# A minibinder against a DinB-like protein, change by change

The target was a DinB-like domain-containing protein from Bacillales.

Target sequence: MNKRQKVLFEQLYTYRDELLQLVEDVSDEAANMIPHGWNNNIRWNLGHIYLDQYLWIHTLTKEEVPVSMCFNGWFGFGTSPKQFTHETPTFQELIKLLTQQPDEIKGRYKDRLEEQFPPTEMGMHTIEQVLTRTIFHEGLHTGAILAIKKGLKLQH

Starting minibinder, 79 residues: RNVSEYDFKDEDDNREIARYLFRQYDKVSIQGGKDNAKELNKELRIAMRAVNEFLFSGKEPTKDQIKLIKDLYDYFESQ

Co-folded model of the target and the binder:
Amino acid sequence: MNKRQKVLFEQLYTYRDELLQLVEDVSDEAANMIPHGWNNNIRWNLGHIYLDQYLWIHTLTKEEVPVSMCFNGWFGFGTSPKQFTHETPTFQELIKLLTQQPDEIKGRYKDRLEEQFPPTEMGMHTIEQVLTRTIFHEGLHTGAILAIKKGLKLQH
Amino acid sequence: RNVSEYDFKDEDDNREIARYLFRQYDKVSIQGGKDNAKELNKELRIAMRAVNEFLFSGKEPTKDQIKLIKDLYDYFESQ
Repeated sequence: MNKRQKVLFEQLYTYRDELLQLVEDVSDEAANMIPHGWNNNIRWNLGHIYLDQYLWIHTLTKEEVPVSMCFNGWFGFGTSPKQFTHETPTFQELIKLLTQQPDEIKGRYKDRLEEQFPPTEMGMHTIEQVLTRTIFHEGLHTGAILAIKKGLKLQH
Repeated sequence: RNVSEYDFKDEDDNREIARYLFRQYDKVSIQGGKDNAKELNKELRIAMRAVNEFLFSGKEPTKDQIKLIKDLYDYFESQ
């Protein structure tokens, strides 16, 4: 990897650590609450971040990715906690998955970052571009989690 | 800018359309769980693909794709 790509992975780790730090003080009960005026919860946002990163890699490459097909039904675009079942990953299981994901992505894709593919709907044609986009998307949902945390405090 | 003012064969206009559609896609993603979110996702992806195919390869949007883009603008501007 060149210096740009090494920095990309350091940013992947850093922003994931910021997400995990944000929810460090969140209880399982709080993660499952939907604040008044919201359509989802912290648990849903965590699952959506995990899914989205692999989903766009799959969309780009058309290759299998290490995420269960069930994640689309629970955490996919347009879903909500209403679709959760006893099989849905818990808050703690999602924390474990999110903690491991940067290493899984680096191990699978560090040597393929510049490989060319037909562009996605968002104009991405390399894995490097997908990772850059999904880091931004993680930031949007980290902000959503912060707002949910604040909303839960105001209700207590 | 009014969507009726766009030239769907113009590169700069299509870049502006792409930025608008990406903003709406991200807003729908953050909101999650709305009754029409899955249909909006499908429509946004079709519209974004048409615009990005033009920007990447010069493929002109079809009449149906242009109608979809205009309908999405009308929907989101009414929100």

The binder met the target with two helices. Helix 1 lay against a cluster of target histidines (His48, His137 and His141), with Phe77, Arg133 and Leu140 nearby. Helix 2 ran along the target loops around Gly78 and Glu121. All structures and shifts in binding described here came from computation, not experiment. Each step altered the running best, initially the starting design, and its changes were kept only if they improved on it.

## The histidine cluster and its surroundings

The first step combined Tyr25Phe and Ser29Ile. Binder Tyr25 had rested against target Trp56, Phe77 and Met122, while Ser29 had hydrogen-bonded to the histidines and touched Phe77. By the model, the variant was far less likely to bind. It had no reliable placement on the target. Both changes removed a hydroxyl, and isoleucine's inability to hydrogen-bond to the histidines was one plausible cause.

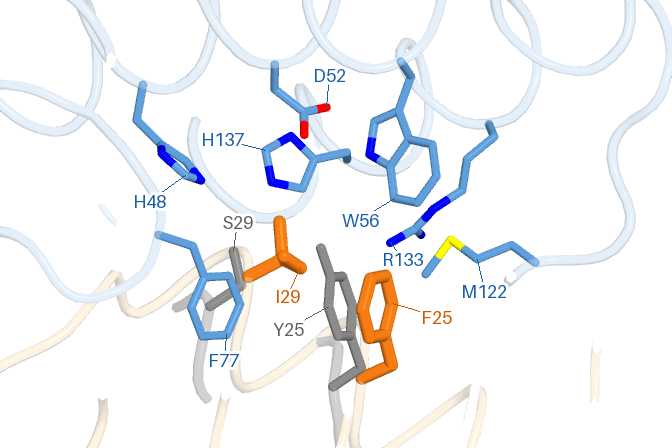
Ser29Ile and Tyr25Phe overlaid on the earlier pose near target His48, Trp56, Phe77 and His137, with old side chains gray, new ones orange and target residues blue. The close-ups each come from a single predicted structure, whose polar contacts are dashed; the text follows the consensus of the predictions, so the two can differ.

Next came Asp26Glu and Asn52Leu. Binder Asp26 had formed a salt bridge with target Arg133 and touched Leu140, and Asn52 had hydrogen-bonded to the backbone of target Glu121. The pair was expected to reduce affinity sharply, and no dependable complex emerged. Either the longer acid or the missing amide could have been responsible.

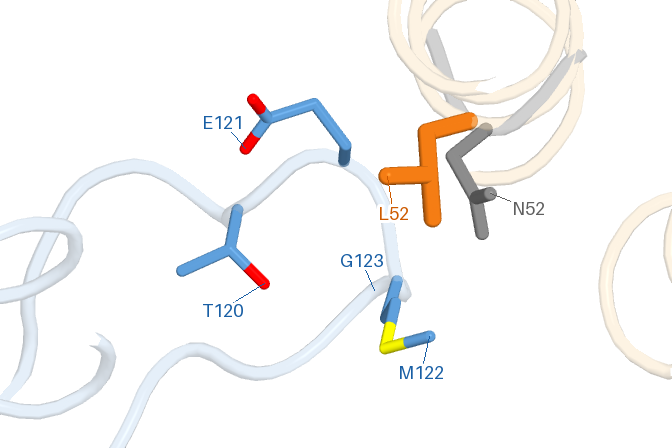
Asn52Leu overlaid on the earlier pose, beside target Glu121, Met122 and Gly123.

Ser29Asp changed only the binder serine that faced the histidines and Phe77. The modelled interaction got much stronger, and this became the running best. Asp29 kept the serine's partners and also packed against target His48. Its charged carboxylate probably accepted hydrogen bonds from the histidine rings better than a neutral hydroxyl did.

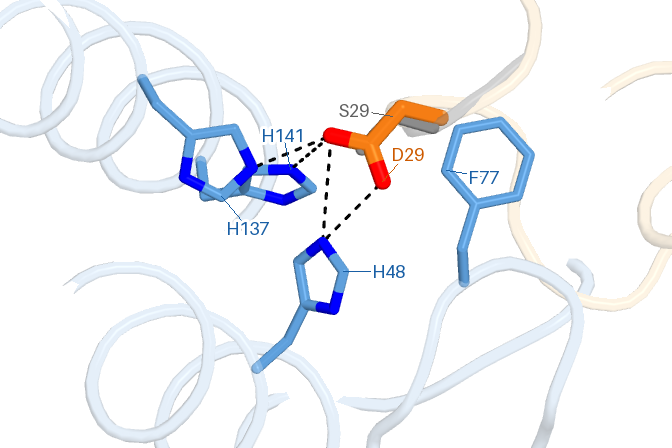
Ser29Asp among target His48, Phe77, His137 and His141.

Asp29Thr then exchanged that histidine-bonded aspartate for threonine. The result was expected to be a far weaker binder, and its position on the target was uncertain. Threonine offered a hydroxyl but no charge, and its branched shape may have fitted the cluster poorly.

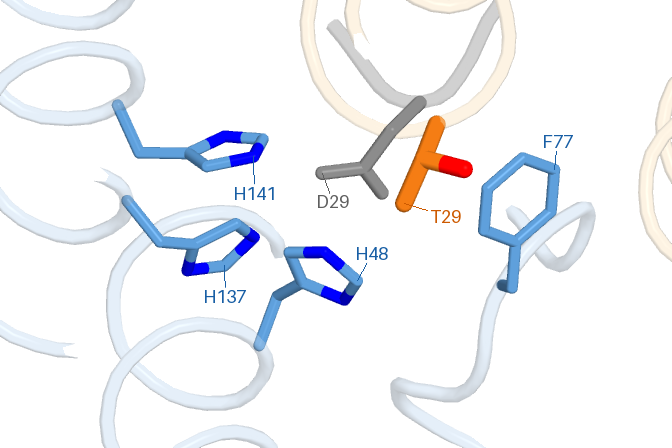
Asp29Thr overlaid on the earlier pose, with target His48, Phe77, His137 and His141.

The following step joined Phe22Tyr, Tyr25Arg, Asp29Leu and Arg49Met. The old residues had contacted, respectively, target Met122, Phe77, the histidines and Glu121, the last through a salt bridge. Binding became much less likely by the model, which found no convincing arrangement. Losing the carboxylate at 29 was a reasonable suspect, though the other changes could have contributed.

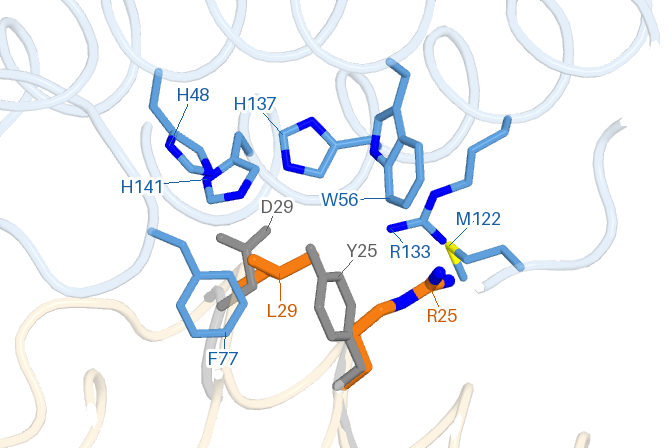
Asp29Leu and Tyr25Arg overlaid on the earlier pose, near the target histidines, Trp56, Phe77 and Met122.

## Helix 2 and the target loops

Asn41Gly and Phe56Asp replaced binder residues that had leaned on target Phe77 and Pro119, respectively. Together they were expected to enhance affinity, and both were carried forward. Gly41 only grazed Phe77, whereas Asp56 stayed against Pro119 and gained a hydrogen bond to target His125. Binder Tyr25 also regained contact with target Met122. These adjustments may have helped, but neither change could be credited alone.

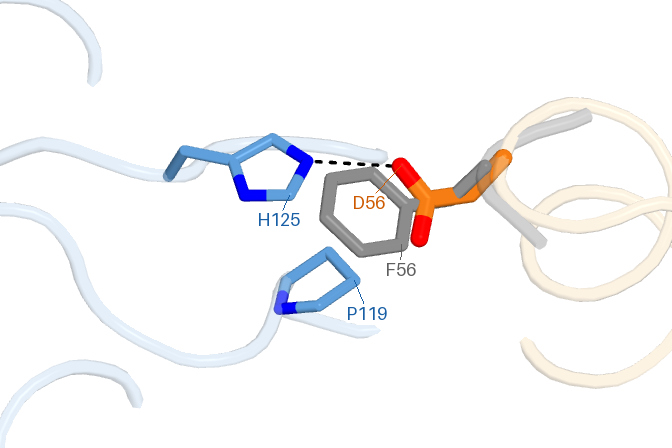
Phe56Asp beside target Pro119 and His125.

Lys38Asn was paired with Met48Thr. Binder Lys38 had lain along target Gly78 and Thr79, and binder Met48 against target Met122. The modelled interaction got much weaker. Both new residues made only glancing contact with their loops, and binder Asn52 lost its packing against target Gly123. The shorter side chains apparently could not span the gap.

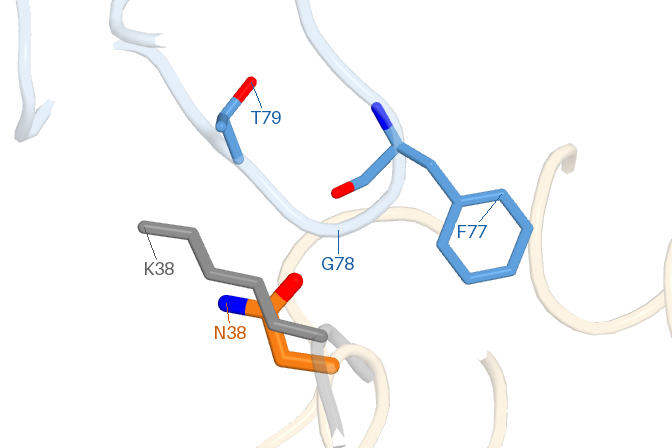
Lys38Asn near target Phe77, Gly78 and Thr79.

Asp56Leu replaced the binder aspartate that met target Pro119 and His125. Predicted affinity was essentially unchanged, so Asp56 stayed. Leucine still touched Pro119, but the His125 hydrogen bond disappeared, as did the contact between binder Tyr25 and target Met122. This suggested that neither was essential, or that leucine's packing compensated.

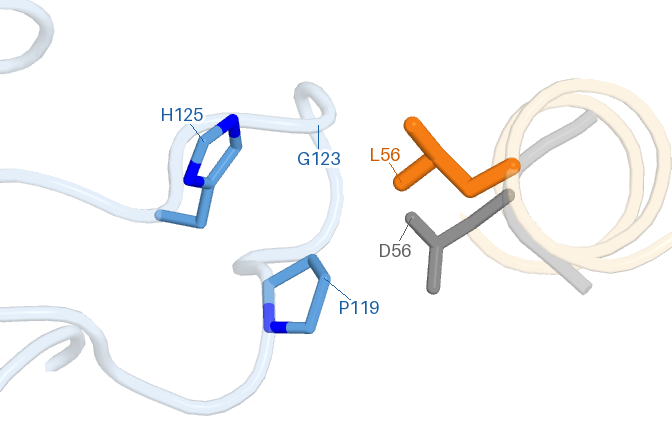
Asp56Leu with target Pro119, Gly123 and His125.

Arg45Gly removed a binder side chain that had rested on target Glu121. By the model, the variant was about as likely to bind, and the running best retained Arg45. Glycine scarcely reached Glu121, so the arginine's contact probably contributed little.

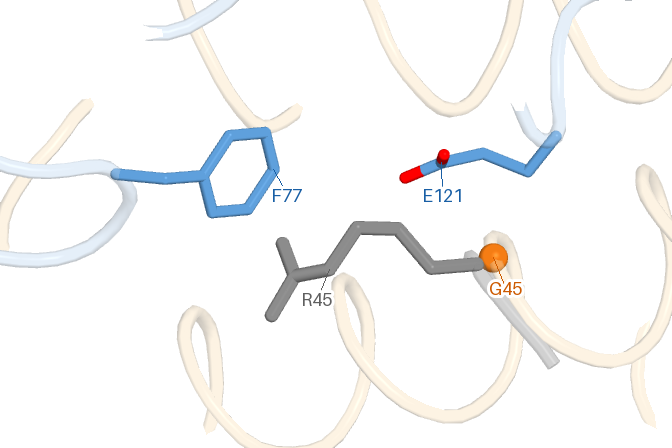
Arg45Gly near target Phe77 and Glu121.

## The end of helix 1 and the adjoining loop

Ile30Tyr altered the binder residue nestled against target Leu140 and His141. It was expected to reduce affinity greatly. No trustworthy bound structure resulted, perhaps because the large aromatic ring did not fit a space suited to a smaller aliphatic group.

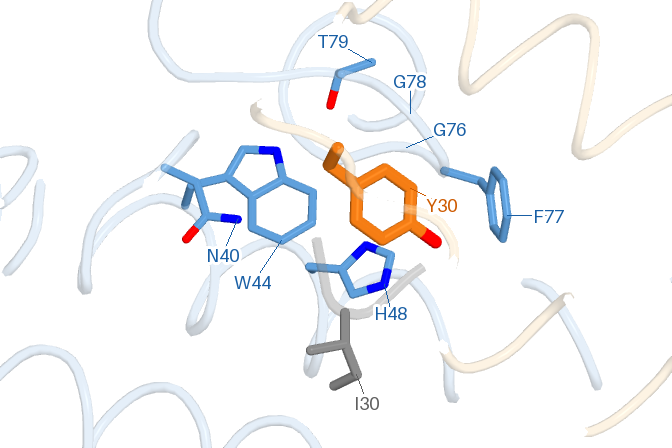
Ile30Tyr overlaid on the earlier pose, near target Asn40, Trp44, His48 and Phe77.

Asp26Tyr came with Gly32Gln. Binder Asp26 had paired with target Arg133 and touched Leu140, while Gly32 had brushed target Asn39, Asn40 and Thr79. This variant was expected to be a much weaker binder and could not be placed reliably. Tyrosine could not supply the salt bridge, and replacing glycine may also have strained the binder's loop.

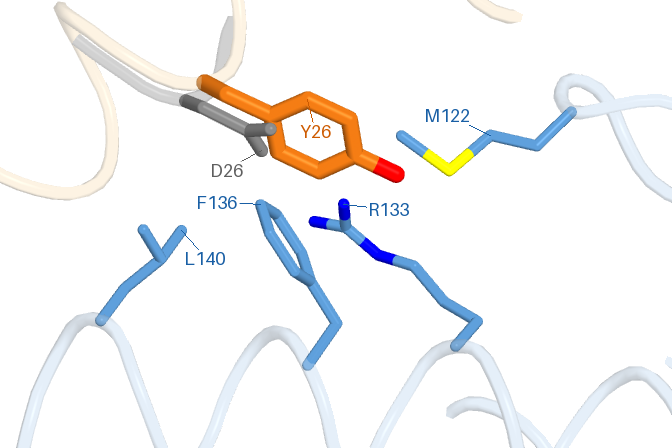
Asp26Tyr overlaid on the earlier pose, with target Met122, Arg133, Phe136 and Leu140.

Asp26Pro changed the same partner of target Arg133 on its own. The model made binding far less likely and left the geometry unresolved. Proline lacks both a charge and the backbone NH that a helix uses, so a lost salt bridge, a distorted helix or both could have explained it.

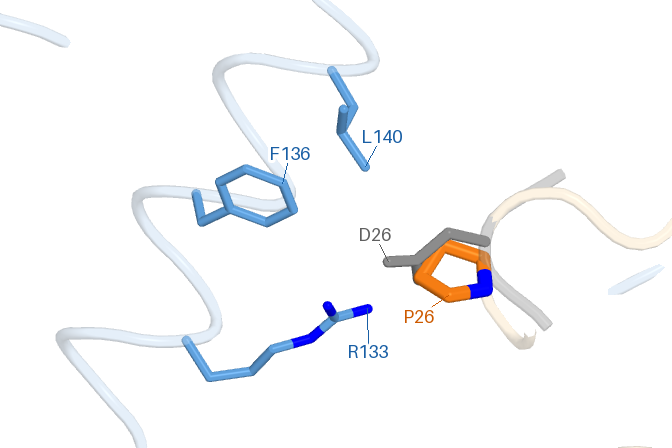
Asp26Pro overlaid on the earlier pose, beside target Arg133, Phe136 and Leu140.

Lys34Gln and Ala37Asp followed. Binder Lys34 had lightly touched target Asn39, and Ala37 had skimmed target Phe77 and Gly78. The modelled interaction held about steady, and neither change was kept. The new residues also stayed at the fringe, which probably explained the tolerance, although binder Ile30 lost contact with target His141.

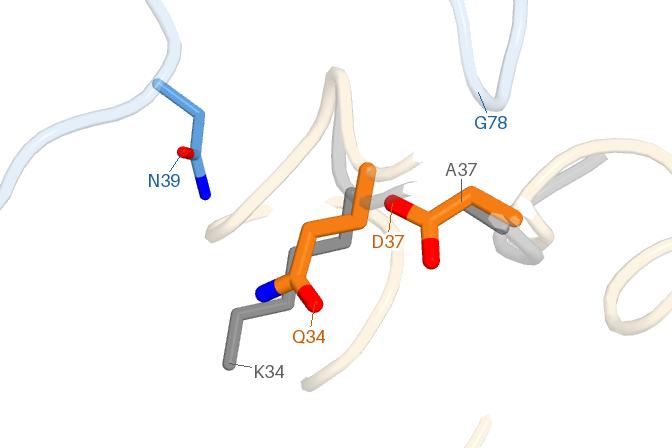
Ala37Asp and Lys34Gln near target Asn39 and Gly78.

Asp29Leu, now made alone, replaced the binder's link to the histidine cluster. A far weaker binder was predicted, with no well-defined pose. Leucine resembles aspartate in outline but has no side-chain hydrogen bonding, which suggested that filling the space was not enough.

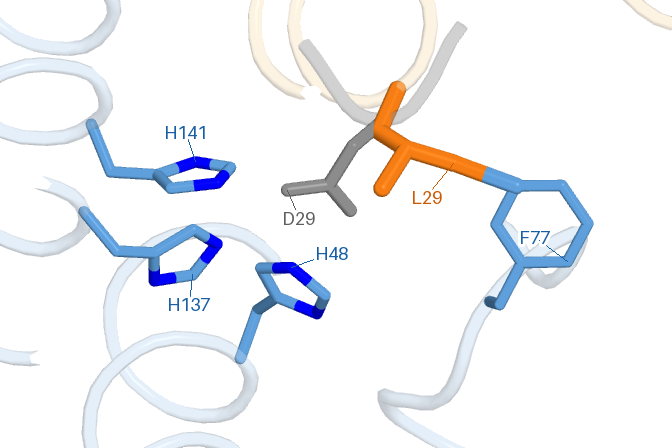
Asp29Leu among target His48, Phe77, His137 and His141.

## Across both helices

Another step combined Asp29Gln, Arg45Tyr, Arg49Lys and Asn52Val. Binder Asp29 had engaged the histidines, and the other three had all contacted target Glu121, with Asn52 also against Met122 and Gly123. The set was expected to reduce affinity steeply and gave no credible complex. A neutral amide at 29 and a disturbed hold on the Glu121 loop were both possible causes.

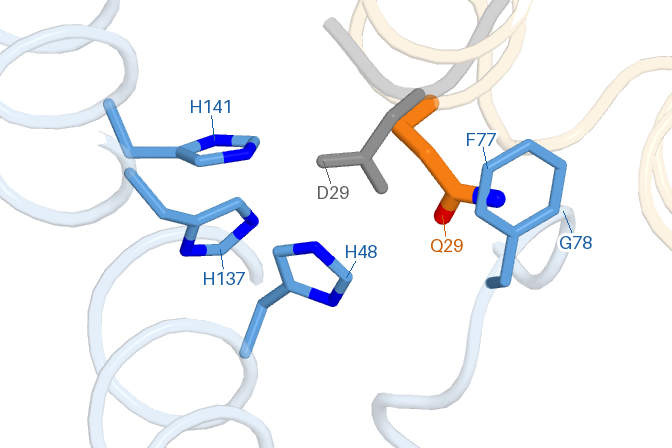
Asp29Gln overlaid on the earlier pose, with the target histidines, Phe77 and Gly78.

Asn2Ser, Phe22Gln, Ile30Val and Lys34Pro were made together. Binder Asn2 had lacked a steady partner, Phe22 had touched target Met122, Ile30 had met Leu140 and His141, and Lys34 had grazed Asn39. The variant was expected to be a stronger binder and became the running best.

Gln22 still touched Met122, Val30 kept only Leu140, and neither Ser2 nor Pro34 had a lasting target contact. A backbone hydrogen bond between binder Gly33 and target Thr79 was lost. The contacts therefore did not explain the gain, though proline may have stiffened the loop.

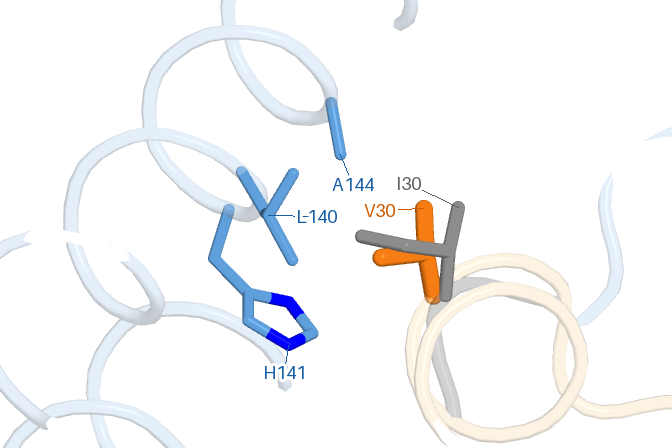
Ile30Val beside target Leu140, His141 and Ala144.

Asp29Glu, Gln31Phe, Arg45Val and Asn52Arg came next. Binder Asp29 had bonded to the histidines, Gln31 had made a backbone hydrogen bond with target Asn39, and Arg45 and Asn52 had contacted the Glu121 loop. The modelled interaction got far weaker.

Glu29 preserved the histidine bonds but sat close to the target's Asp52, where like charges probably repelled. Phe31 and Val45 maintained the earlier contacts, and binder Met48 gained one with Glu121. However, binder Arg52 retained only target Gly123, and binder Asp56 lost its bond to His125, so glutamate could not take all the blame.

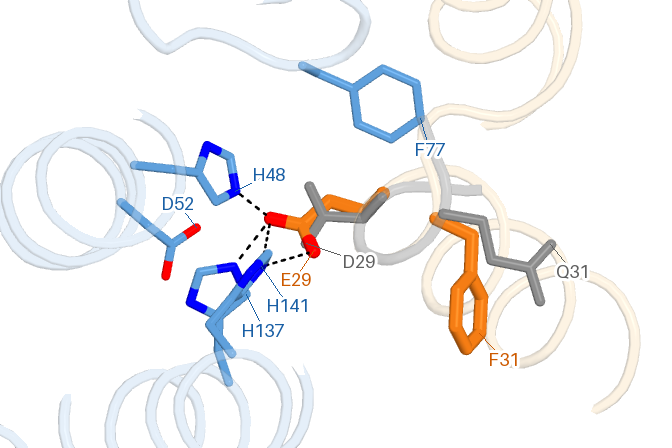
Asp29Glu and Gln31Phe, with target His48, Asp52, Phe77, His137 and His141.

Asp26Pro, Asp29Leu, Lys38Glu and Asp56Glu replaced binder residues whose partners had included, in order, target Arg133, the histidines, Gly78 and His125. By the model, this variant was much less likely to bind, and no reliable placement was found. The first two changes had each been very damaging alone and probably sufficed here.

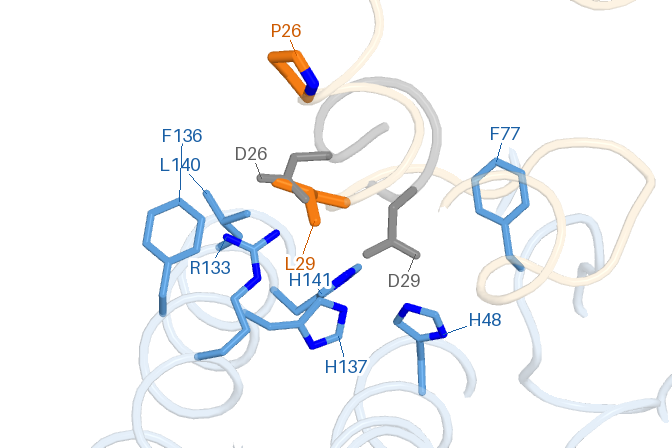
Asp29Leu and Asp26Pro near the target histidines, Phe77, Arg133 and Leu140.

## The interface as a whole

The best design overall carried Asn2Ser, Phe22Gln, Ser29Asp, Ile30Val, Lys34Pro, Asn41Gly and Phe56Asp. It was expected to be a far stronger binder than the start, and its interface was predicted with confidence.

Final sequence: RSVSEYDFKDEDDNREIARYLQRQYDKVDVQGGPDNAKELGKELRIAMRAVNEFLDSGKEPTKDQIKLIKDLYDYFESQ

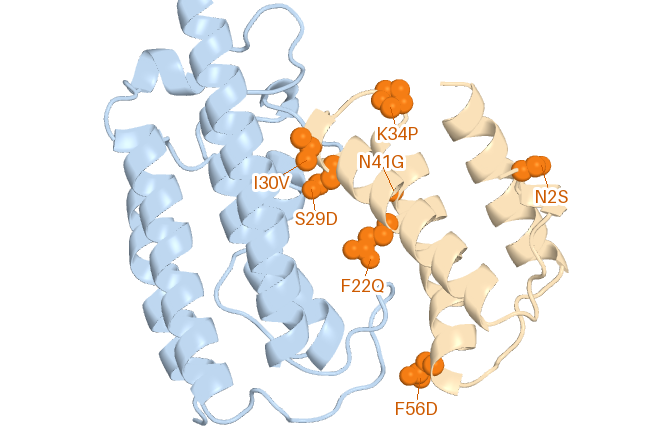
The final complex, with the target pale blue, the binder pale orange and side chains that differ from the start as orange spheres.

Above all, the predictions favored aspartate at binder position 29, facing target His48, His137 and His141. Serine was much poorer, threonine and leucine each fared badly alone, and glutamine and glutamate appeared only in unfavorable combinations. Nearby, the predictions favored aspartate at 26 against target Arg133 and a compact aliphatic residue, valine or isoleucine, at 30 against Leu140. Proline at 26 and tyrosine at 30 were changes to avoid. Binder Tyr25 and Val28 covered target Phe77, although neither was tested alone.

On helix 2, the favored designs kept long side chains at 38 and 48 to reach the target loops, and shortening both together was costly. They also kept Arg49 and Asn52 against target Glu121, though their separate contributions remained unknown. Binder positions 34, 37, 45 and 56 tolerated different chemistry, so the predictions left the most freedom there.